The starting design is an 86-residue minibinder that lies against the ACT-like domain of a plant bHLH transcription factor from the Apioideae. Its first strand pairs with a strand of the target, and its second helix rests against a neighbouring target helix. All structures and binding effects described here are predicted by computation, and none has been measured.

Target sequence: MGITMGRKGLTLRRKLRVLKNLTNSKSVKTTSIIMDAFLYILKLKLQLNAMHKEHLYVTQHLQEVKVEKTEKGLIEIKVACEMGKDMLVPVLEVLEKMNLNVLDAKVSCDCIFAMEAVVEELDKAPLDMGQVREAILLAIQSQA

Starting binder sequence: HLSKKELIEEIAAILAAAGRMKDYSPREAFRFIREQVVRLLNEQGRPWTAIFRRLPGERLSAKVGNVTFTVDFRTSEVTVEESPEN

Along the paired strands, the binder's Trp48, Ala50, Phe52 and Arg54 make backbone hydrogen bonds with the target's Cys109, Val107, Ala105 and Leu103, respectively. Between them, the binder's Thr49 and Ile51 lie against the target's Ser108 and Lys106, and its Arg53 forms a salt bridge with the target's Asp104.

From the binder's helix, Arg27 forms a salt bridge with the target's Glu96, Arg34 rests on the target's Leu92 and Val102, and Val38 meets the target's Leu88. Each candidate carries one substitution and is compared with the current lead, initially this starting design.

The first candidate makes the binder substitution Pro47→Phe, and its predicted affinity is far lower. Pro47 sits in the loop just before the pairing strand, against the target's Asp110. With phenylalanine there, the complex cannot be modelled reliably, so there are no new contacts to read. Proline restricts the backbone, and exchanging it for a bulky aromatic residue may disturb the entry into the strand.

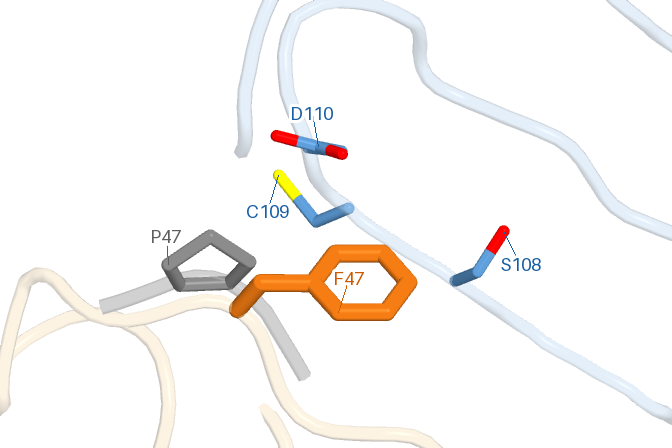
Pro47→Phe is laid onto the earlier design's pose near the target's Ser108, Cys109 and Asp110, with the old side chain gray, the new one orange and target residues blue. Dashes in these pictures mark polar contacts in a single prediction; the description keeps to bonds found in a majority of the models.

With Ala50→Tyr, in the binder's pairing strand, the candidate is predicted to bind far worse. Ala50 hydrogen-bonds through its backbone to the target's Val107, whereas the tyrosine version has no dependable placement on the target. Tyrosine has the same backbone groups to offer, so the likely difficulty is a ring too large for the space beside the paired strands.

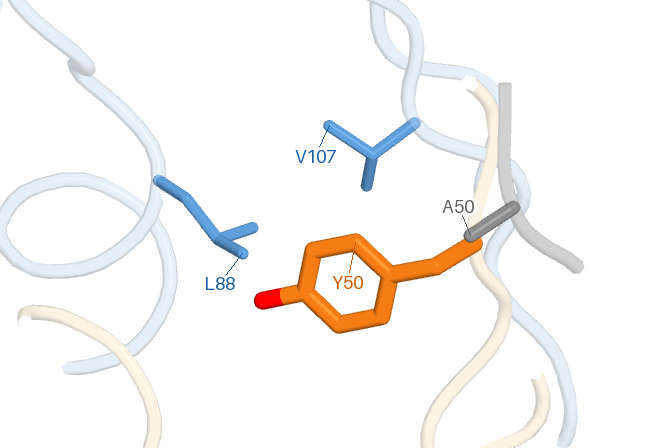
Ala50→Tyr is shown with the target's Leu88 and Val107.

Predicted affinity falls steeply with Phe52→Ala, further along the same strand. The binder's Phe52 makes a backbone hydrogen bond with the target's Ala105 and lays its ring against the target's Val107. Once it is cut back to a methyl group, the binding arrangement becomes uncertain. The ring probably supplies hydrophobic packing that backbone pairing alone cannot replace.

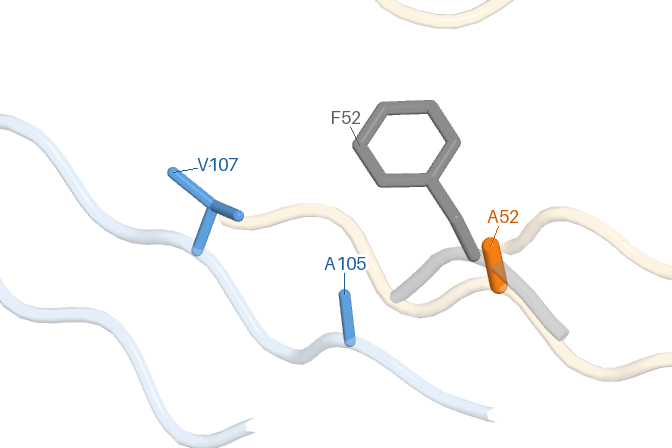
Phe52→Ala is laid onto the earlier design's pose beside the target's Ala105 and Val107.

The candidate carrying Thr70→Ile ranks higher. Position 70 lies in the binder's third strand, and neither residue keeps up any contact with the target. Elsewhere, the binder's Glu35 comes to rest against the target's Leu92. Isoleucine is branched like threonine and suits a strand, but is more hydrophobic, so it may settle the binder's own fold; the contacts give no direct explanation. This candidate becomes the current lead.

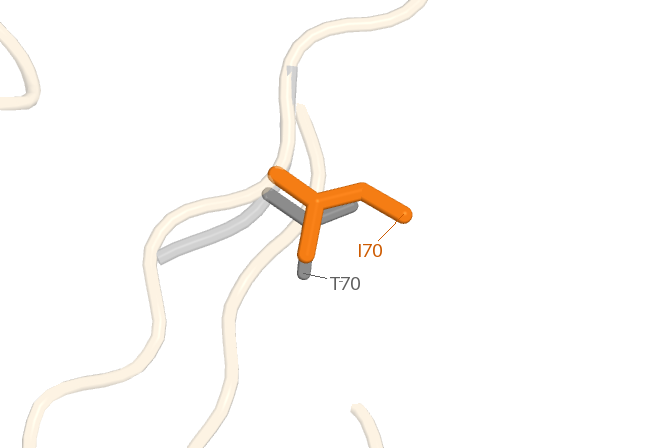
Thr70→Ile is shown, with no target residue close enough to be drawn.

Back in the pairing strand, Ile51→Leu gives a candidate that ranks lower. Both side chains lie against the target's Lys106. The binder's Arg31 gains a salt bridge with the target's Glu93, while the binder's Arg27 and Glu35 lose touch with the target's Asn101 and Leu92, respectively. Since the local contact survives, the drop may reflect these shifts along the helix, and it says little about leucine itself.

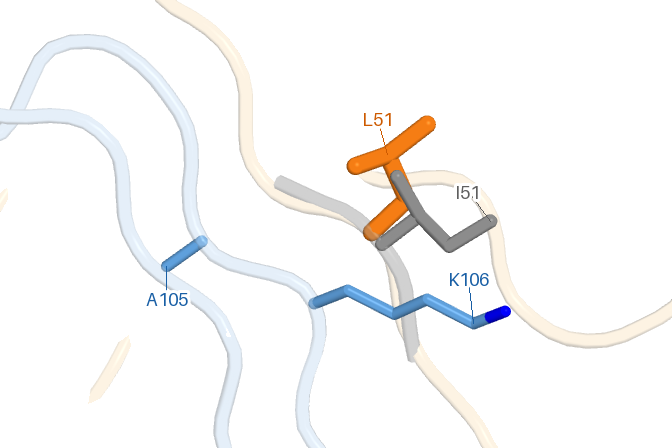
Ile51→Leu is shown with the target's Ala105 and Lys106.

Predicted affinity is also lower for Arg31→Ala, in the binder's second helix. The arginine only grazes the target's Val89, Leu92, Glu93 and Glu96, and alanine retains just a faint contact with Glu96. The binder's Glu35 also leaves the target's Leu92. A long, positive side chain plausibly helps near these target glutamates even without a steady salt bridge, because electrostatic attraction acts over a distance.

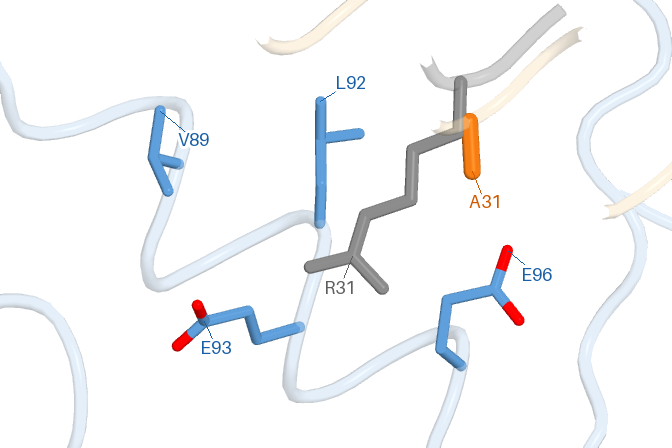
Arg31→Ala is shown with the target's Val89, Leu92, Glu93 and Glu96.

When the binder's pairing strand takes Arg54→Gln, predicted affinity rises sharply. In the current lead, Arg54 touches the target's Leu103 and hydrogen-bonds to its backbone, but no longer has its initial hydrogen bond to the target's Asn101. Glutamine keeps the Leu103 contacts and restores a bond to Asn101. The binder's Arg31 also settles against the target's Glu93, while its Arg53 loses packing with the target's Asp104.

A shorter, neutral amide, able both to donate and to accept hydrogen bonds, may fit this end of the strand more comfortably than arginine. The current lead now carries Ile70 and Gln54.

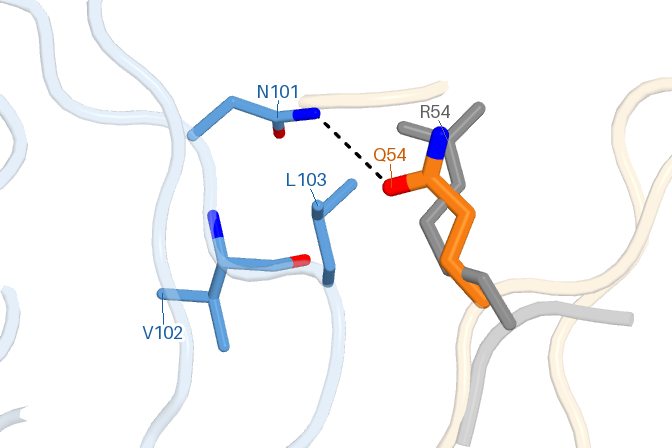
Arg54→Gln is shown with the target's Asn101, Val102 and Leu103.

The next candidate, Phe52→Lys, ranks far lower. Where the binder's phenylalanine pairs with the target's Ala105 and covers its Val107, lysine yields no trustworthy model of the complex. Lysine is long and partly hydrocarbon, but it is flexible and ends in a charge. Taken with the alanine result, this suggests that the site needs nonpolar bulk and that length alone will not do.

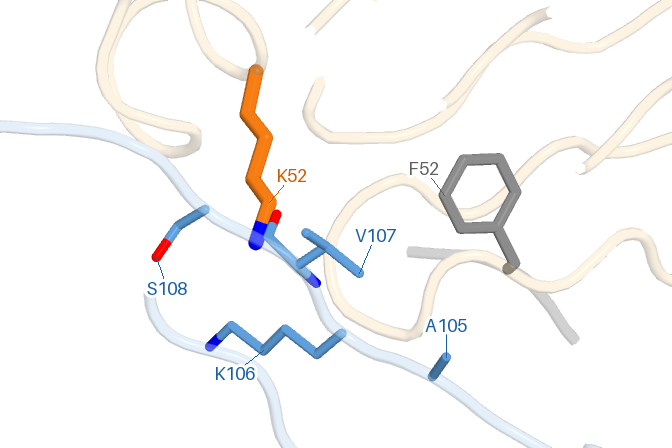
Phe52→Lys is laid onto the earlier design's pose beside the target's Ala105, Lys106, Val107 and Ser108.

With Arg34→His in the binder's second helix, predicted affinity falls. In the current lead, Arg34 lies against the target's Val102; histidine instead meets the target's Leu88 and Leu92. The binder's Phe30 takes up contact with Val102 and its Gln54 gains a hydrogen bond to that residue's backbone, while its Glu35 loses the target's Leu92. Despite the added contacts, a rigid, polar ring may be a poor match for this hydrophobic patch.

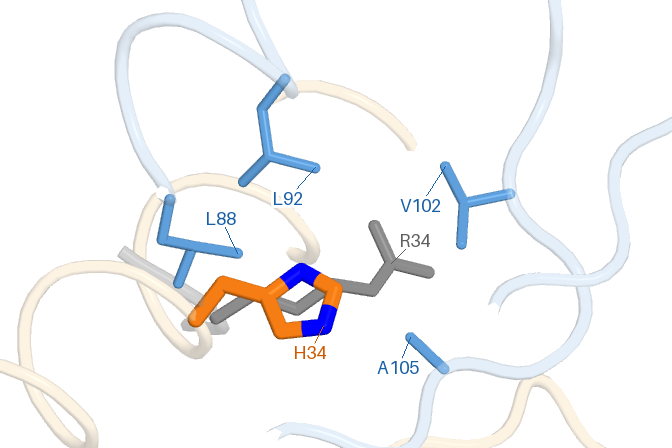
Arg34→His is shown with the target's Leu88, Leu92, Val102 and Ala105.

At the same position, Arg34→Val leaves predicted affinity about unchanged. Valine gives up the target's Val102 and touches its Leu88. The binder's Phe30, Gln54 and Glu35 shift as they do with histidine, and its Arg53 regains packing against the target's Asp104. Valine has suitable nonpolar chemistry but may be too short to span the patch. The current lead keeps its arginine.

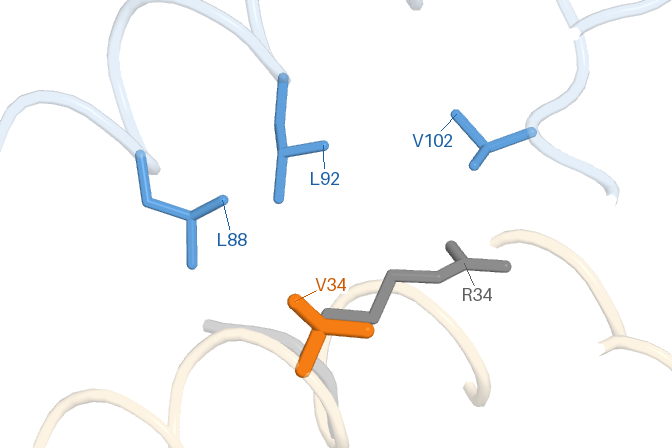
Arg34→Val is shown with the target's Leu88, Leu92 and Val102.

Phe52→Gly produces a candidate that is predicted to bind much worse. The binder loses the side chain that covers the target's Val107, and the position of the whole complex becomes too uncertain to tell whether the backbone bond to the target's Ala105 survives. Glycine also makes a strand more flexible. All three replacements are consistent with a need for the large hydrophobic ring.

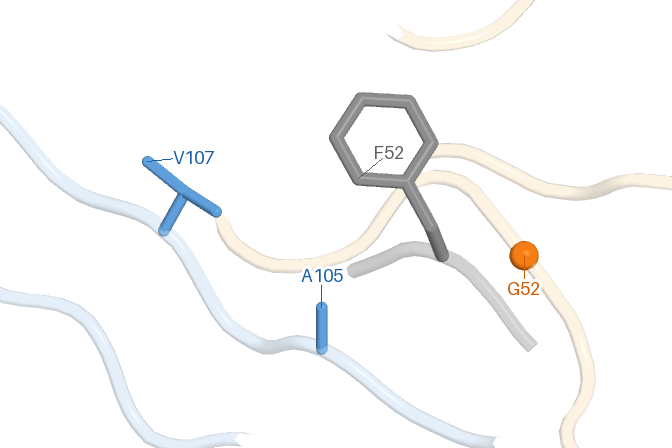
Phe52→Gly is laid onto the earlier design's pose beside the target's Ala105 and Val107.

For Arg34→Met, in the binder's helix, predicted affinity is higher. Methionine keeps the arginine's contact with the target's Val102 and adds the target's Leu92. The binder's Phe30, Glu35 and Arg53 change as they do with valine, and its Gln54 again bonds to the Val102 backbone, though it loses packing against the target's Leu103.

Most of those surrounding changes also accompany histidine and valine, so they are unlikely to account for the gain. Of the three replacements, only methionine touches both Leu92 and Val102, which suggests that the patch favours a long, flexible, uncharged side chain. Met34 joins Gln54 and Ile70 in the current lead.

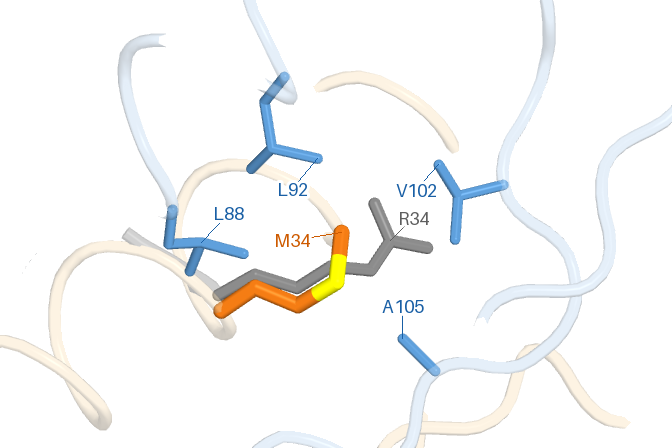
Arg34→Met is shown with the target's Leu88, Leu92, Val102 and Ala105.

The Ile51→Glu candidate ranks about level with the current lead. Isoleucine in the binder's strand rests on the target's Lys106, whereas glutamate only brushes Lys106 and the adjacent Ala105. No salt bridge appears, a reminder that neighbouring opposite charges need not pair. The binder's Asn42 gains a hydrogen bond to the target's Asp86, and its Arg53 loses packing with the target's Asp104. Close packing at position 51 seems dispensable here, and isoleucine stays.

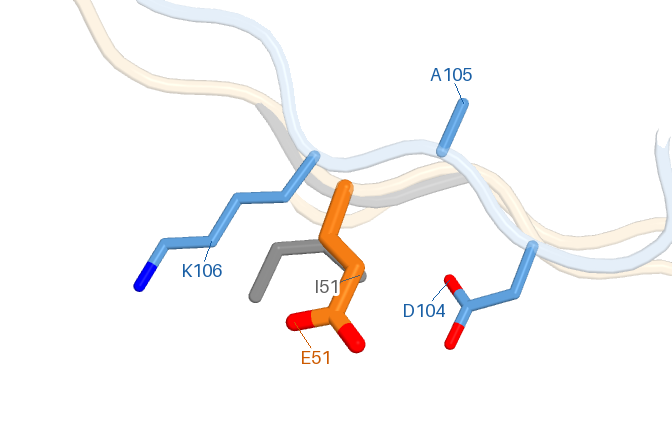
Ile51→Glu is shown with the target's Asp104, Ala105 and Lys106.

Predicted affinity holds steady with Arg27→Met, early in the binder's second helix. Both residues lie against the target's Asn101 and Leu122. The starting design's salt bridge to the target's Glu96 is already absent from this position in the current lead, so the arginine probably contributes mainly through its hydrocarbon stem, which methionine can mimic. The substitution is not carried forward.

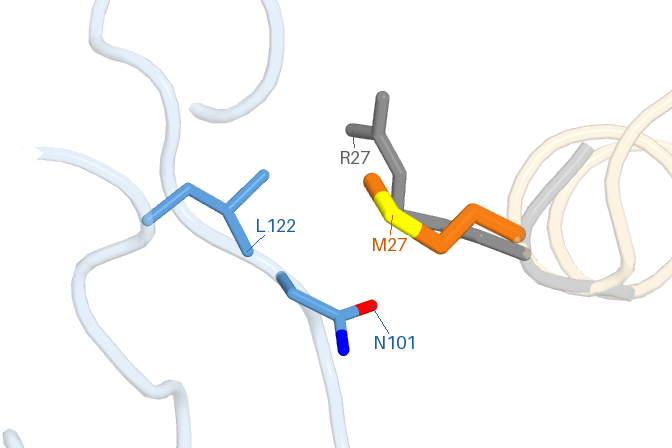
Arg27→Met is shown with the target's Asn101 and Leu122.

Ala50→Val makes no appreciable difference to predicted affinity. The binder's backbone hydrogen bond to the target's Val107 remains, and its Gln54 regains packing against the target's Leu103. Set beside the tyrosine result, this suggests room for a small branched side chain but not for a large ring. The current lead retains alanine.

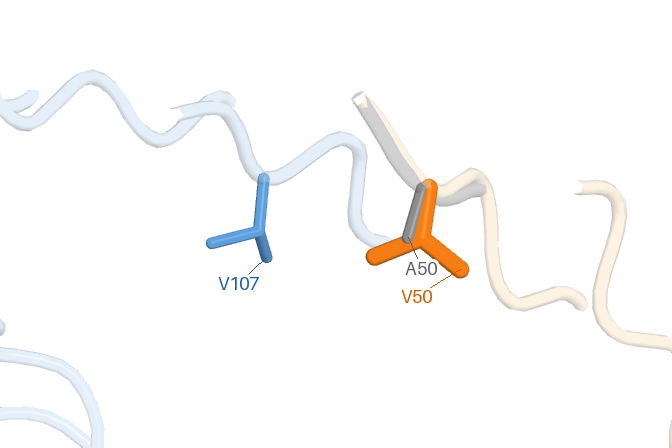
Ala50→Val is shown with the target's Val107.

With Asn42→Asp, near the end of the binder's second helix, the candidate ranks much the same. Asparagine makes only glancing contact with the target's Asp86 and Cys109, and aspartate brings a negative charge close to Asp86. Like charges should repel, but water may screen them at this edge of the interface. The current lead is unchanged.

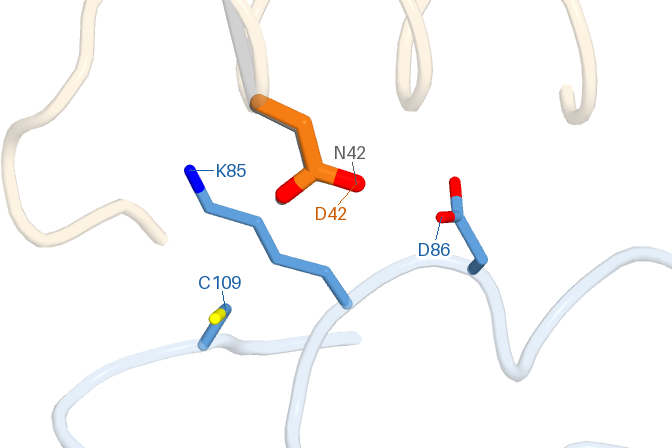
Asn42→Asp is shown with the target's Lys85, Asp86 and Cys109.

Ile51→Leu, now made in a binder containing Gln54 and Met34, leaves predicted affinity essentially where it is. Leucine again preserves the contact with the target's Lys106. As with glutamate here, the binder's Asn42 gains a hydrogen bond to the target's Asp86 and its Arg53 loses packing with the target's Asp104. The same substitution ranks lower in the earlier background, so its effect may depend on the rest of the interface. It is not adopted.

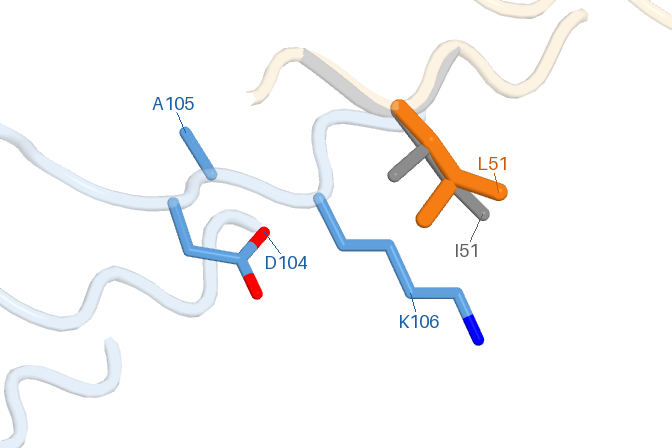
Ile51→Leu is shown with the target's Asp104, Ala105 and Lys106.

The best design overall combines Thr70→Ile, Arg54→Gln and Arg34→Met. It is predicted to bind far better than the starting design, and its interface is modelled with confidence.

Final binder sequence: HLSKKELIEEIAAILAAAGRMKDYSPREAFRFIMEQVVRLLNEQGRPWTAIFRQLPGERLSAKVGNVTFIVDFRTSEVTVEESPEN

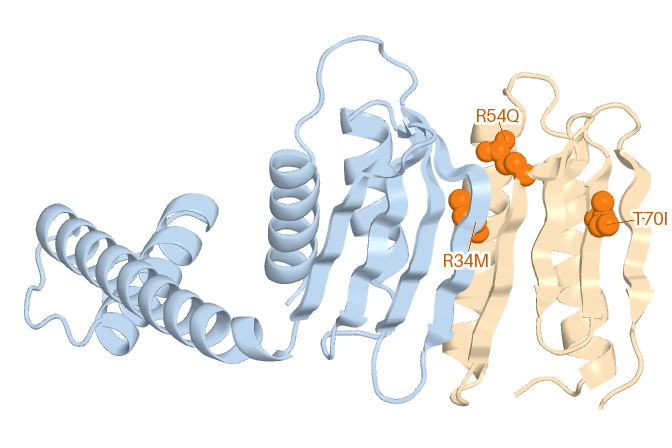
The whole final complex is shown with the target pale blue, the binder pale orange and the side chains that differ from the start as orange spheres.

For this target, the predictions favour a binder strand that pairs with the stretch from Leu103 to Cys109, using the backbone of binder positions 48, 50, 52 and 54. On the binder, they favour keeping Pro47 at the strand's entry, a small residue at position 50 and phenylalanine at position 52 over the target's Val107. Position 54 does best with a neutral amide that reaches the target's Asn101 and the backbone of its Val102. The binder's Trp48 and the salt bridge from its Arg53 to the target's Asp104 are present in both the starting and final designs, though neither is tested by substitution.

On the binder's helix, the predictions favour a long, flexible, nonpolar residue at position 34 across the target's Leu92 and Val102, flanked by the binder's Phe30 and Val38. They also favour arginine at position 31, which in the final design forms salt bridges with the target's Glu93 and Glu96. Away from the interface, isoleucine is preferred to threonine at binder position 70, while positions 27, 42 and 51 tolerate the changes tried in the final background. The choices to avoid, as modelled, are a large ring at 47 or 50, a tiny or charged residue at 52, histidine at 34 and alanine at 31.